# A minibinder against a Viridibacillus competence protein

This site on a competence protein from Viridibacillus poses a mixed chemical problem. A strand offers backbone hydrogen bonds, a neighbouring helix exposes aliphatic and aromatic side chains, and charged residues lie among and around them. A binder has to cover the nonpolar surface while leaving the polar groups either paired or in water. Here the binder is a helical miniprotein of 94 residues.

Target sequence: MDEKLTKLSNFTLSFSTFALMPVFEGNHIYTRVVEKEREFLVDARPSRVIHKSCSDYGTSFKLATNKSKEYLGARHKLPIVVAYDYGTPCIFMPTLSPSSHYNVWFAMHAIEFFEDAGPSKSLVSFKNGQDVEVDVSVITMRTQLAMAYFLQQRFEIKRPSLF

Starting binder sequence: SSSSRVYLEDLRFLAELYAVADRRYDAEFPGSDDALARLAFQKRVFERIFDGETHDPNISDELLAAMADPERSERLRRTFYEIWADLLDELLAQ

This is the structural model for those sequences.
Amino acid sequence: MDEKLTKLSNFTLSFSTFALMPVFEGNHIYTRVVEKEREFLVDARPSRVIHKSCSDYGTSFKLATNKSKEYLGARHKLPIVVAYDYGTPCIFMPTLSPSSHYNVWFAMHAIEFFEDAGPSKSLVSFKNGQDVEVDVSVITMRTQLAMAYFLQQRFEIKRPSLF
Amino acid sequence: SSSSRVYLEDLRFLAELYAVADRRYDAEFPGSDDALARLAFQKRVFERIFDGETHDPNISDELLAAMADPERSERLRRTFYEIWADLLDELLAQ
């Protein structure tokens, strides 16, 4: 007797997307999508949603990851630029390895703060006042979000000089 | 254990400071790929800026205001050293 979220078969993340979280149901993994004004499920695991979203914006997960490696060095948990909106990068950061079934993707722009919620747990508060809990420490969250901001600094928009 | 929040605004400001330090490092040590030296230099630049060396066009007015507020300034300083220590540990583990 749970209240079911709407389930979509086709979804592309945007600047309205705050988080992509795995939901386990038997042998299936769905994505719980948290957005500014709604939540819903996608009939695909978070890794598939992020890969498809990269493709839909004209890049690929591999190309986005390789660009992040160029700026941040080789790491197992690299944030990536999924899209651009008029030069502004849409950056998502993972909490674990992207290959982990437990990985959560957070939009860097959506988070207001995070805090300790117990051993290896963090409470993440979004700018709209929503909260979610994740099974990673505050230390991990701090490092991942710092990397996301360092990546953003490398994509800083400068007005071109039109002589 | 539950008293310290990490605000994304603070991480944004710290990224500005790291970018200032990286620009100065690259200017002073062009072509250097010494990650440990860079990390040490970033700490020194941070400390100079927080001690009042704020005359840099790449430091935003918002960051200057945050540094002028005692509570926000202390929070930024604490968060800087925590991230700096994390980065140092990560570098030494390689």

All structures and outcomes here are computed from models of the interface, not measured. Each round mutates the incumbent, the best design so far.

## The N-terminal loop and helix 4

Round 1 makes S1K, which is predicted to be harmless. The binder's Ser1 only grazes target Asp116, and lysine finds no lasting partner. A chain end is probably too mobile to hold the new charge against the nearby acids. The starting design remains the incumbent.

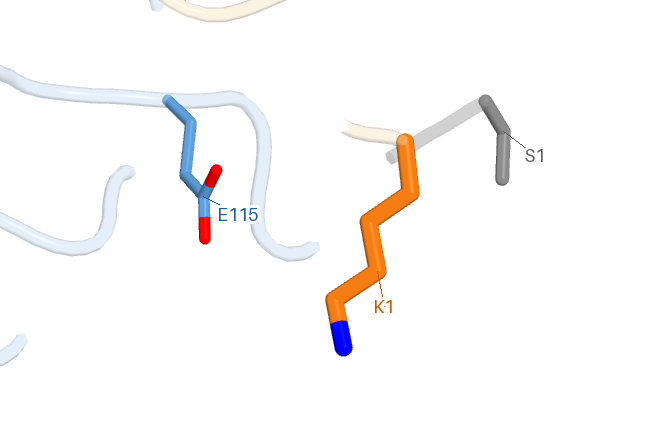
S1K near target Glu115, with the old binder laid onto the new pose, the old side chain in gray, the new one in orange and the target in blue. Dashes in these pictures mark polar contacts in a single prediction; the description keeps to bonds found in a majority of the models.

In round 2, E82A makes the modelled interaction stronger. Glu82, on binder helix 4, lies against target Arg142 and forms a salt bridge with it, whereas alanine keeps only the packing. The contacts alone do not explain the gain. One possibility is that binder Asp86 already pairs with this arginine, so a second carboxylate costs more in lost hydration than it returns. Ala82 is carried forward.

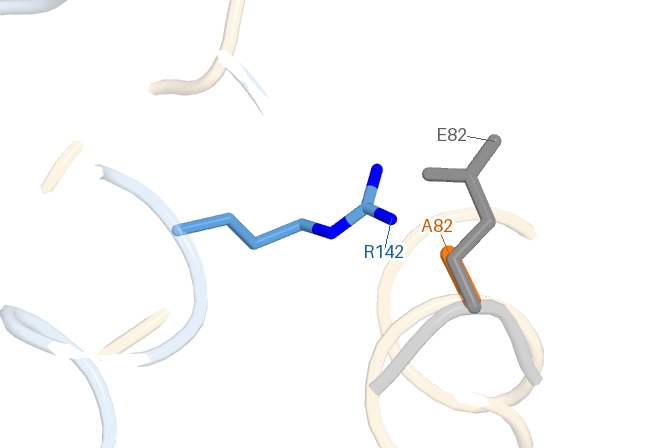
E82A beside target Arg142.

## Helix 1 and the target's nonpolar surface

Round 3, L11M+E90D, scores far below the incumbent. On binder helix 1, Met11 keeps the leucine's contacts with target Leu145 and Tyr149 and adds Ala146, but binder Leu8 loses target Phe114. On helix 4, the shorter Asp90 still pairs with target Arg75. Methionine may crowd Leu8, or aspartate may make a poorer salt bridge; this round cannot separate the two. Both are dropped.

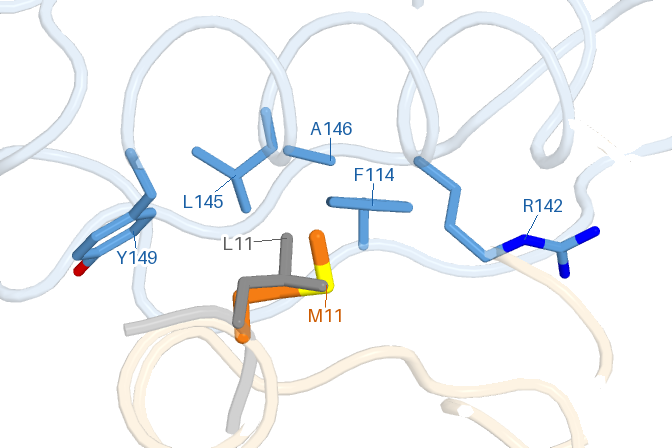
L11M among target Phe114, Arg142, Leu145, Ala146 and Tyr149.

With R23A in round 4, predicted binding is essentially unchanged. Arg23, further along binder helix 1, rests on target Ile157, while alanine has no persistent contact. That peripheral touch appears to be worth little, and the incumbent keeps Arg23.

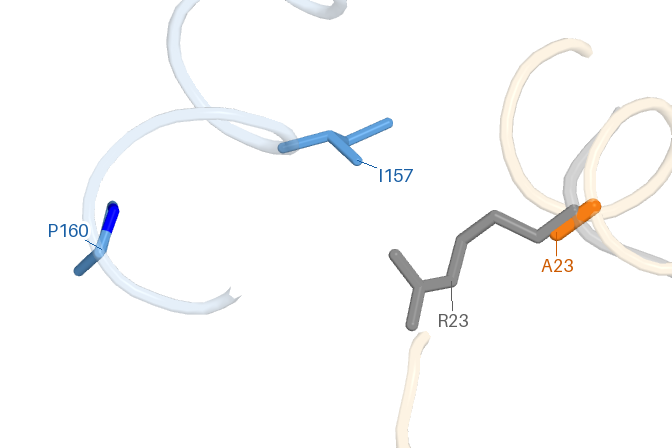
R23A with target Ile157 and Pro160.

Round 5 makes L8A, and predicted binding is much stronger. Leu8, at the start of binder helix 1, touches target Ile111, Phe114, Leu145 and Tyr149. Alanine sits against Ile111 and Glu112 and preserves the backbone hydrogen bond to Glu112. Binder Leu11 now reaches target Phe114, although binder Ile83 loses target Ala146.

A plausible reading is that two leucines overfill the space where the target's strand meets its helix, and trimming one lets the other settle. A side chain with many neighbours does not necessarily fit well among them. Ala8 joins Ala82 in the incumbent.

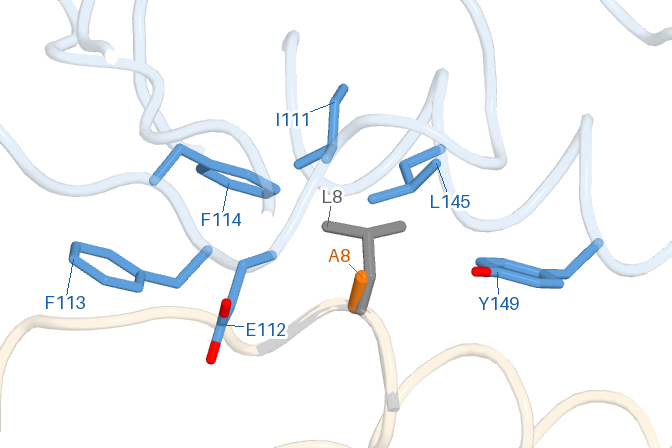
L8A with target Ile111, Glu112, Phe113, Phe114, Leu145 and Tyr149.

In round 6, L11M+E16A scores level with the incumbent. Binder Met11 keeps target Leu145 and Tyr149 and trades Phe114 and Arg142 for Ala146. Binder position 16 only brushes target Gln153 with either side chain. Elsewhere, binder Ile83 regains target Ala146 and binder Ala8 loses target Ile111.

The contrast with round 3 suggests that Ala8 leaves room for methionine, or that E90D causes the earlier penalty, though compensation by E16A is also possible. Neither mutation is kept.

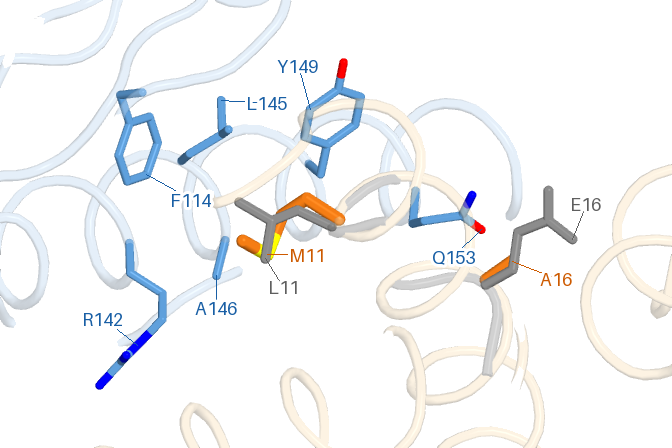
L11M+E16A with target Phe114, Arg142, Leu145, Ala146, Tyr149 and Gln153.

## Around target Val138 and Arg142

S4F, in round 7, is predicted to be harmless. Ser4 in the binder's loop skims target Phe114 and Glu115, while phenylalanine lies against target Val138. The new nonpolar contact may be too exposed to add much, and Ser4 stays.

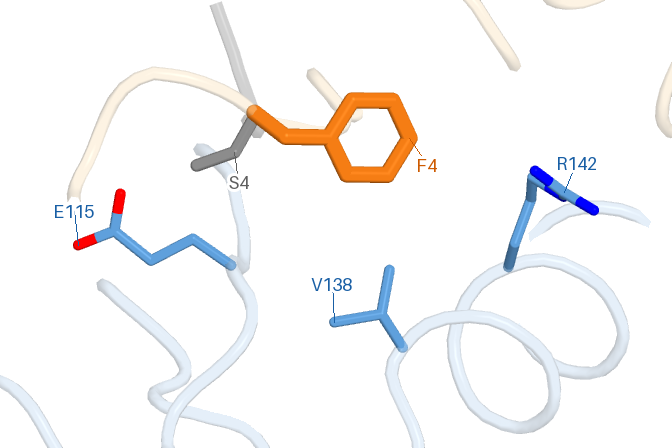
S4F near target Glu115, Val138 and Arg142.

Round 8 tries A82I, which leaves the modelled interaction about as strong. In the current incumbent, binder Ala82 makes only glancing contact with target Arg142, and isoleucine rests on it more fully. Since the added bulk brings no gain, the benefit in round 2 more likely comes from removing the carboxylate than from making space. Ala82 is retained.

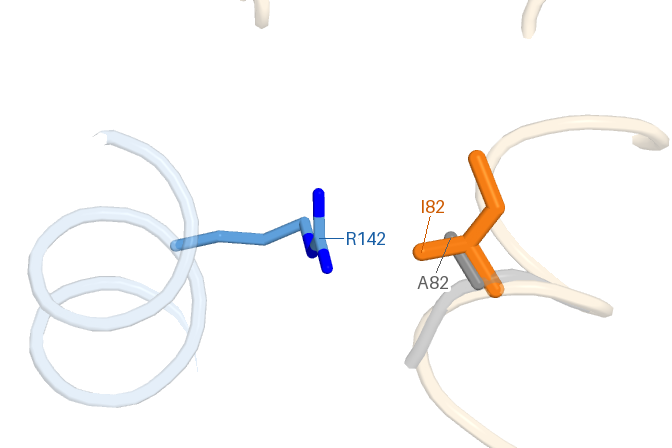
A82I beside target Arg142.

Round 9 combines V6Y+L11W, and predicted binding is much weaker. Binder Tyr6 keeps the valine's backbone hydrogen bond to target Phe114 and its packing against Phe114 and Arg142, adding contact with Val138 and a hydrogen bond to Arg142. Binder Trp11 keeps all the leucine's partners, reaches target Ala146 and hydrogen-bonds to the Arg142 backbone. Binder Ile83 also touches Ala146, while binder Ala8 loses its packing against target Glu112.

These mostly added contacts do not account for the loss. Two large rings around the same target residues may strain the fit, although either mutation could be chiefly responsible. Both are discarded.

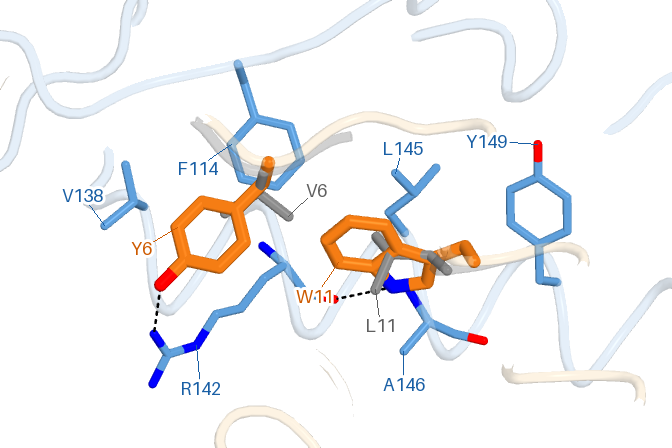
V6Y+L11W among target Phe114, Val138, Arg142, Leu145, Ala146 and Tyr149.

## The rim of the site

In round 10, A19D+E90W is expected neither to help nor to hurt. Binder Asp19 meets target Gln153 much as alanine does, and binder Trp90 replaces the salt bridge to target Arg75 with packing. Binder Asp22 gains a salt bridge to target Arg154, Asp86 a hydrogen bond to target Thr143, and Ile83 contact with target Ala146, while Ala8 loses target Ile111. The charge pair at Arg75 seems replaceable in this setting, perhaps because the other changes offset its loss. The incumbent stands.

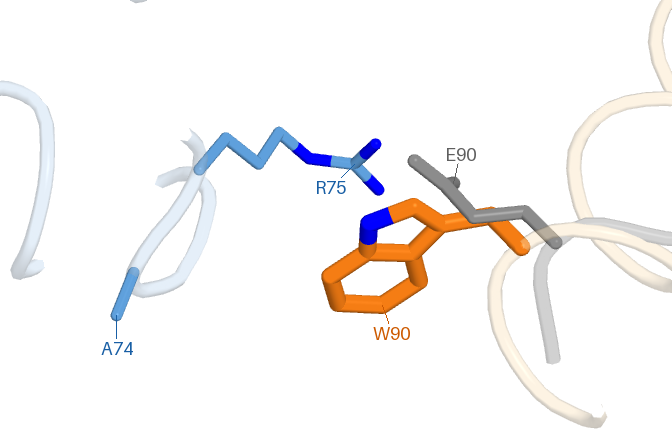
E90W beside target Ala74 and Arg75.

Round 11, E9N+R12Y, scores about the same as the incumbent. On binder helix 1, position 9 stays clear of the target in both forms. Tyr12 lies on target Tyr149, as arginine does, and extends to Arg159 and Pro160, while binder Val6 loses target Arg142. The wider reach apparently brings no net benefit, and neither mutation is adopted.

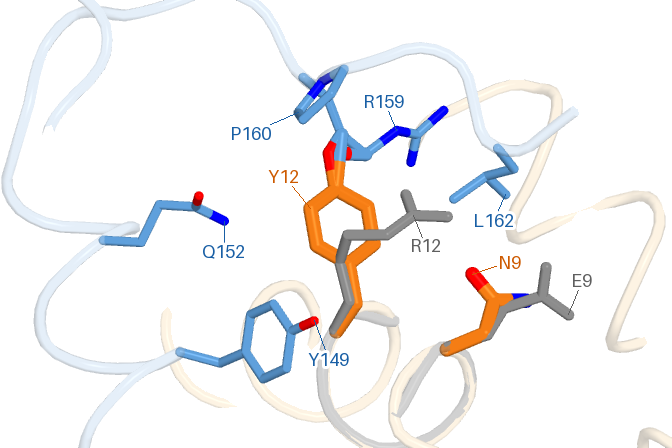
E9N+R12Y with target Tyr149, Gln152, Arg159, Pro160 and Leu162.

Predicted binding holds steady with Y7R in round 12. Tyr7 in the binder's loop rests on target Phe113, whereas arginine only brushes Phe113 and Glu112, forming no salt bridge. Binder Arg5 also loses its packing against target Glu115. The aromatic contact therefore looks dispensable, but with no gain, Tyr7 remains.

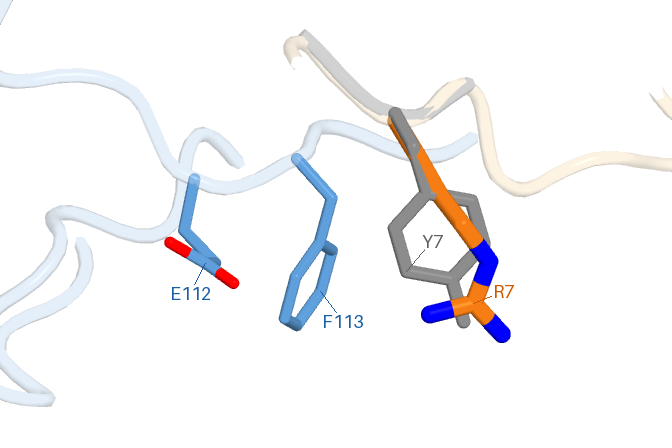
Y7R near target Glu112 and Phe113.

## Helix 4 and the strand edge

Round 13 makes I83L+D89A, which is predicted to be helpful. On binder helix 4, Ile83 touches target Arg142, while leucine spans Arg142 and Ala146. Binder Leu87 also recovers its starting contact with target Phe150. Binder position 89 has no stable target partner before or after.

Leucine branches further from the backbone and generally suits helices better than isoleucine, so it may seat this helix more comfortably. However, the Ala146 contact also returns in rounds 6, 9 and 10 without a gain, and D89A could contribute through charge or helix stability. The two mutations are carried forward together.

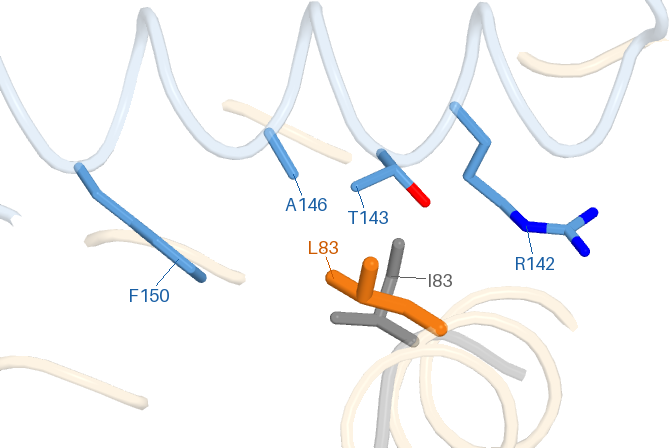
I83L with target Arg142, Thr143, Ala146 and Phe150.

In round 14, Y7R+A66Y scores on a par with the new incumbent. Binder Arg7 again exchanges the tyrosine's packing on target Phe113 for light contact with Glu112 and Phe113, and binder Ala82 slips off target Arg142. Position 66, on binder helix 3, does not engage the target as either residue. This supports the view that position 7 is tolerant. Neither mutation is kept.

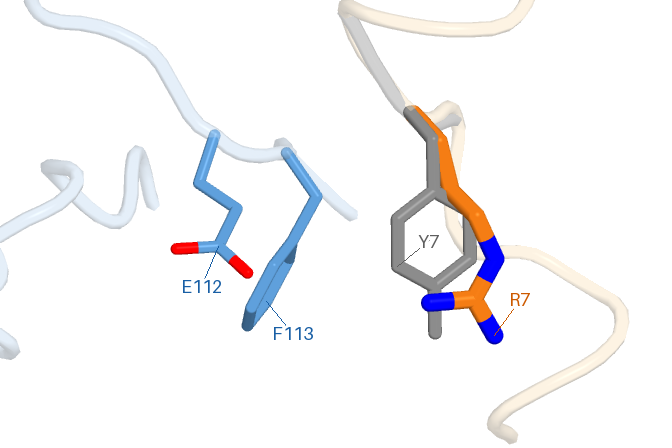
Y7R alongside target Glu112 and Phe113.

Round 15 tries V6E+F46I, with little change in predicted binding. Position 46, on binder helix 2, has no lasting target contact either way. Binder Glu6 loses the valine's packing on target Phe114 and Arg142 and its backbone hydrogen bond to Phe114, and the pose shifts. Binder Ser4 now hydrogen-bonds to the Phe114 backbone and replaces binder Tyr7 against target Phe113. Binder Arg5 leaves target Glu115 for a salt bridge with Glu112. The loop seems to have a second, comparable way of meeting the strand, so an unchanged outcome can conceal a changed interface. The incumbent is retained.

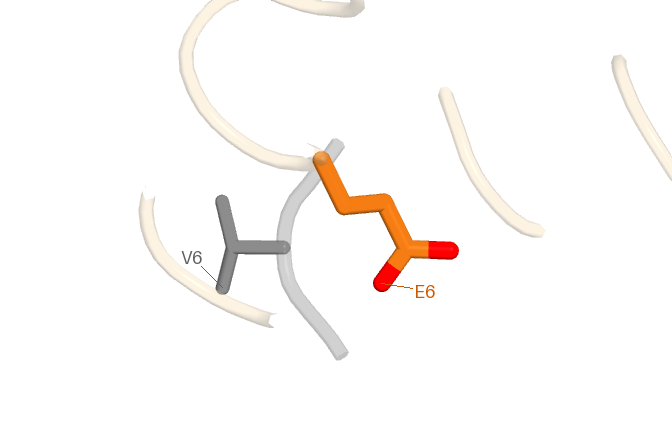
V6E with the old binder laid onto the new pose and no target residue near enough to be drawn.

## What this target wants from a binder

The best design in the series is the round 13 variant, L8A+E82A+I83L+D89A relative to the start. It scores far above the starting design, and its interface is predicted with confidence.

Final binder sequence: SSSSRVYAEDLRFLAELYAVADRRYDAEFPGSDDALARLAFQKRVFERIFDGETHDPNISDELLAAMADPERSERLRRTFYALWADLLAELLAQ

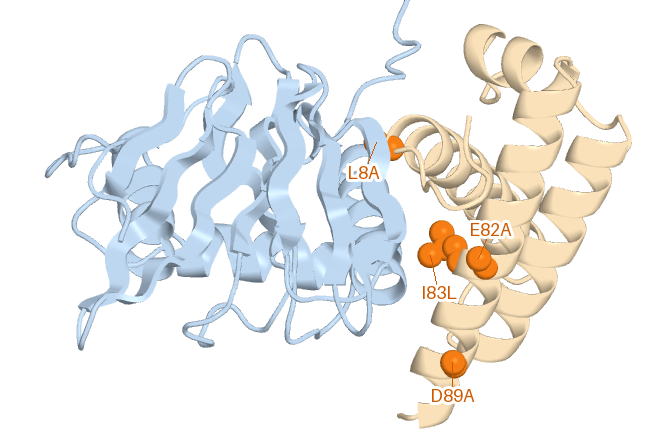
The whole final complex, with the target in pale blue, the binder in pale orange and the side chains that differ from the start as orange spheres.

Along the target's strand, the predictions favor backbone hydrogen bonds from binder Val6 and Ala8 to target Phe114 and Glu112, with binder Arg5 pairing with a nearby acid. The clearest preference is for a small side chain at binder position 8. Beside it, Leu11 bridges target Phe114, Arg142, Leu145 and Tyr149. Binder Arg12, Ala15 and Tyr18 cover target Tyr149 and Phe150, although positions 15 and 18 are untested.

On binder helix 4, the predictions favor a nonpolar residue over glutamate at position 82, leaving Asp86 to pair with target Arg142. They also favor Leu83 together with Ala89, with Leu87 against target Phe150. Salt bridges from binder Asp22 and Glu90 to target Arg154 and Arg75 complete the rim.

The choices to avoid are leucine at binder position 8, the bulky pair Tyr6 and Trp11, and Met11 with Asp90, at least while Leu8 is present. Extra peripheral contacts make little predicted difference, so the models appear to reward an uncrowded fit at the centre more than a larger footprint.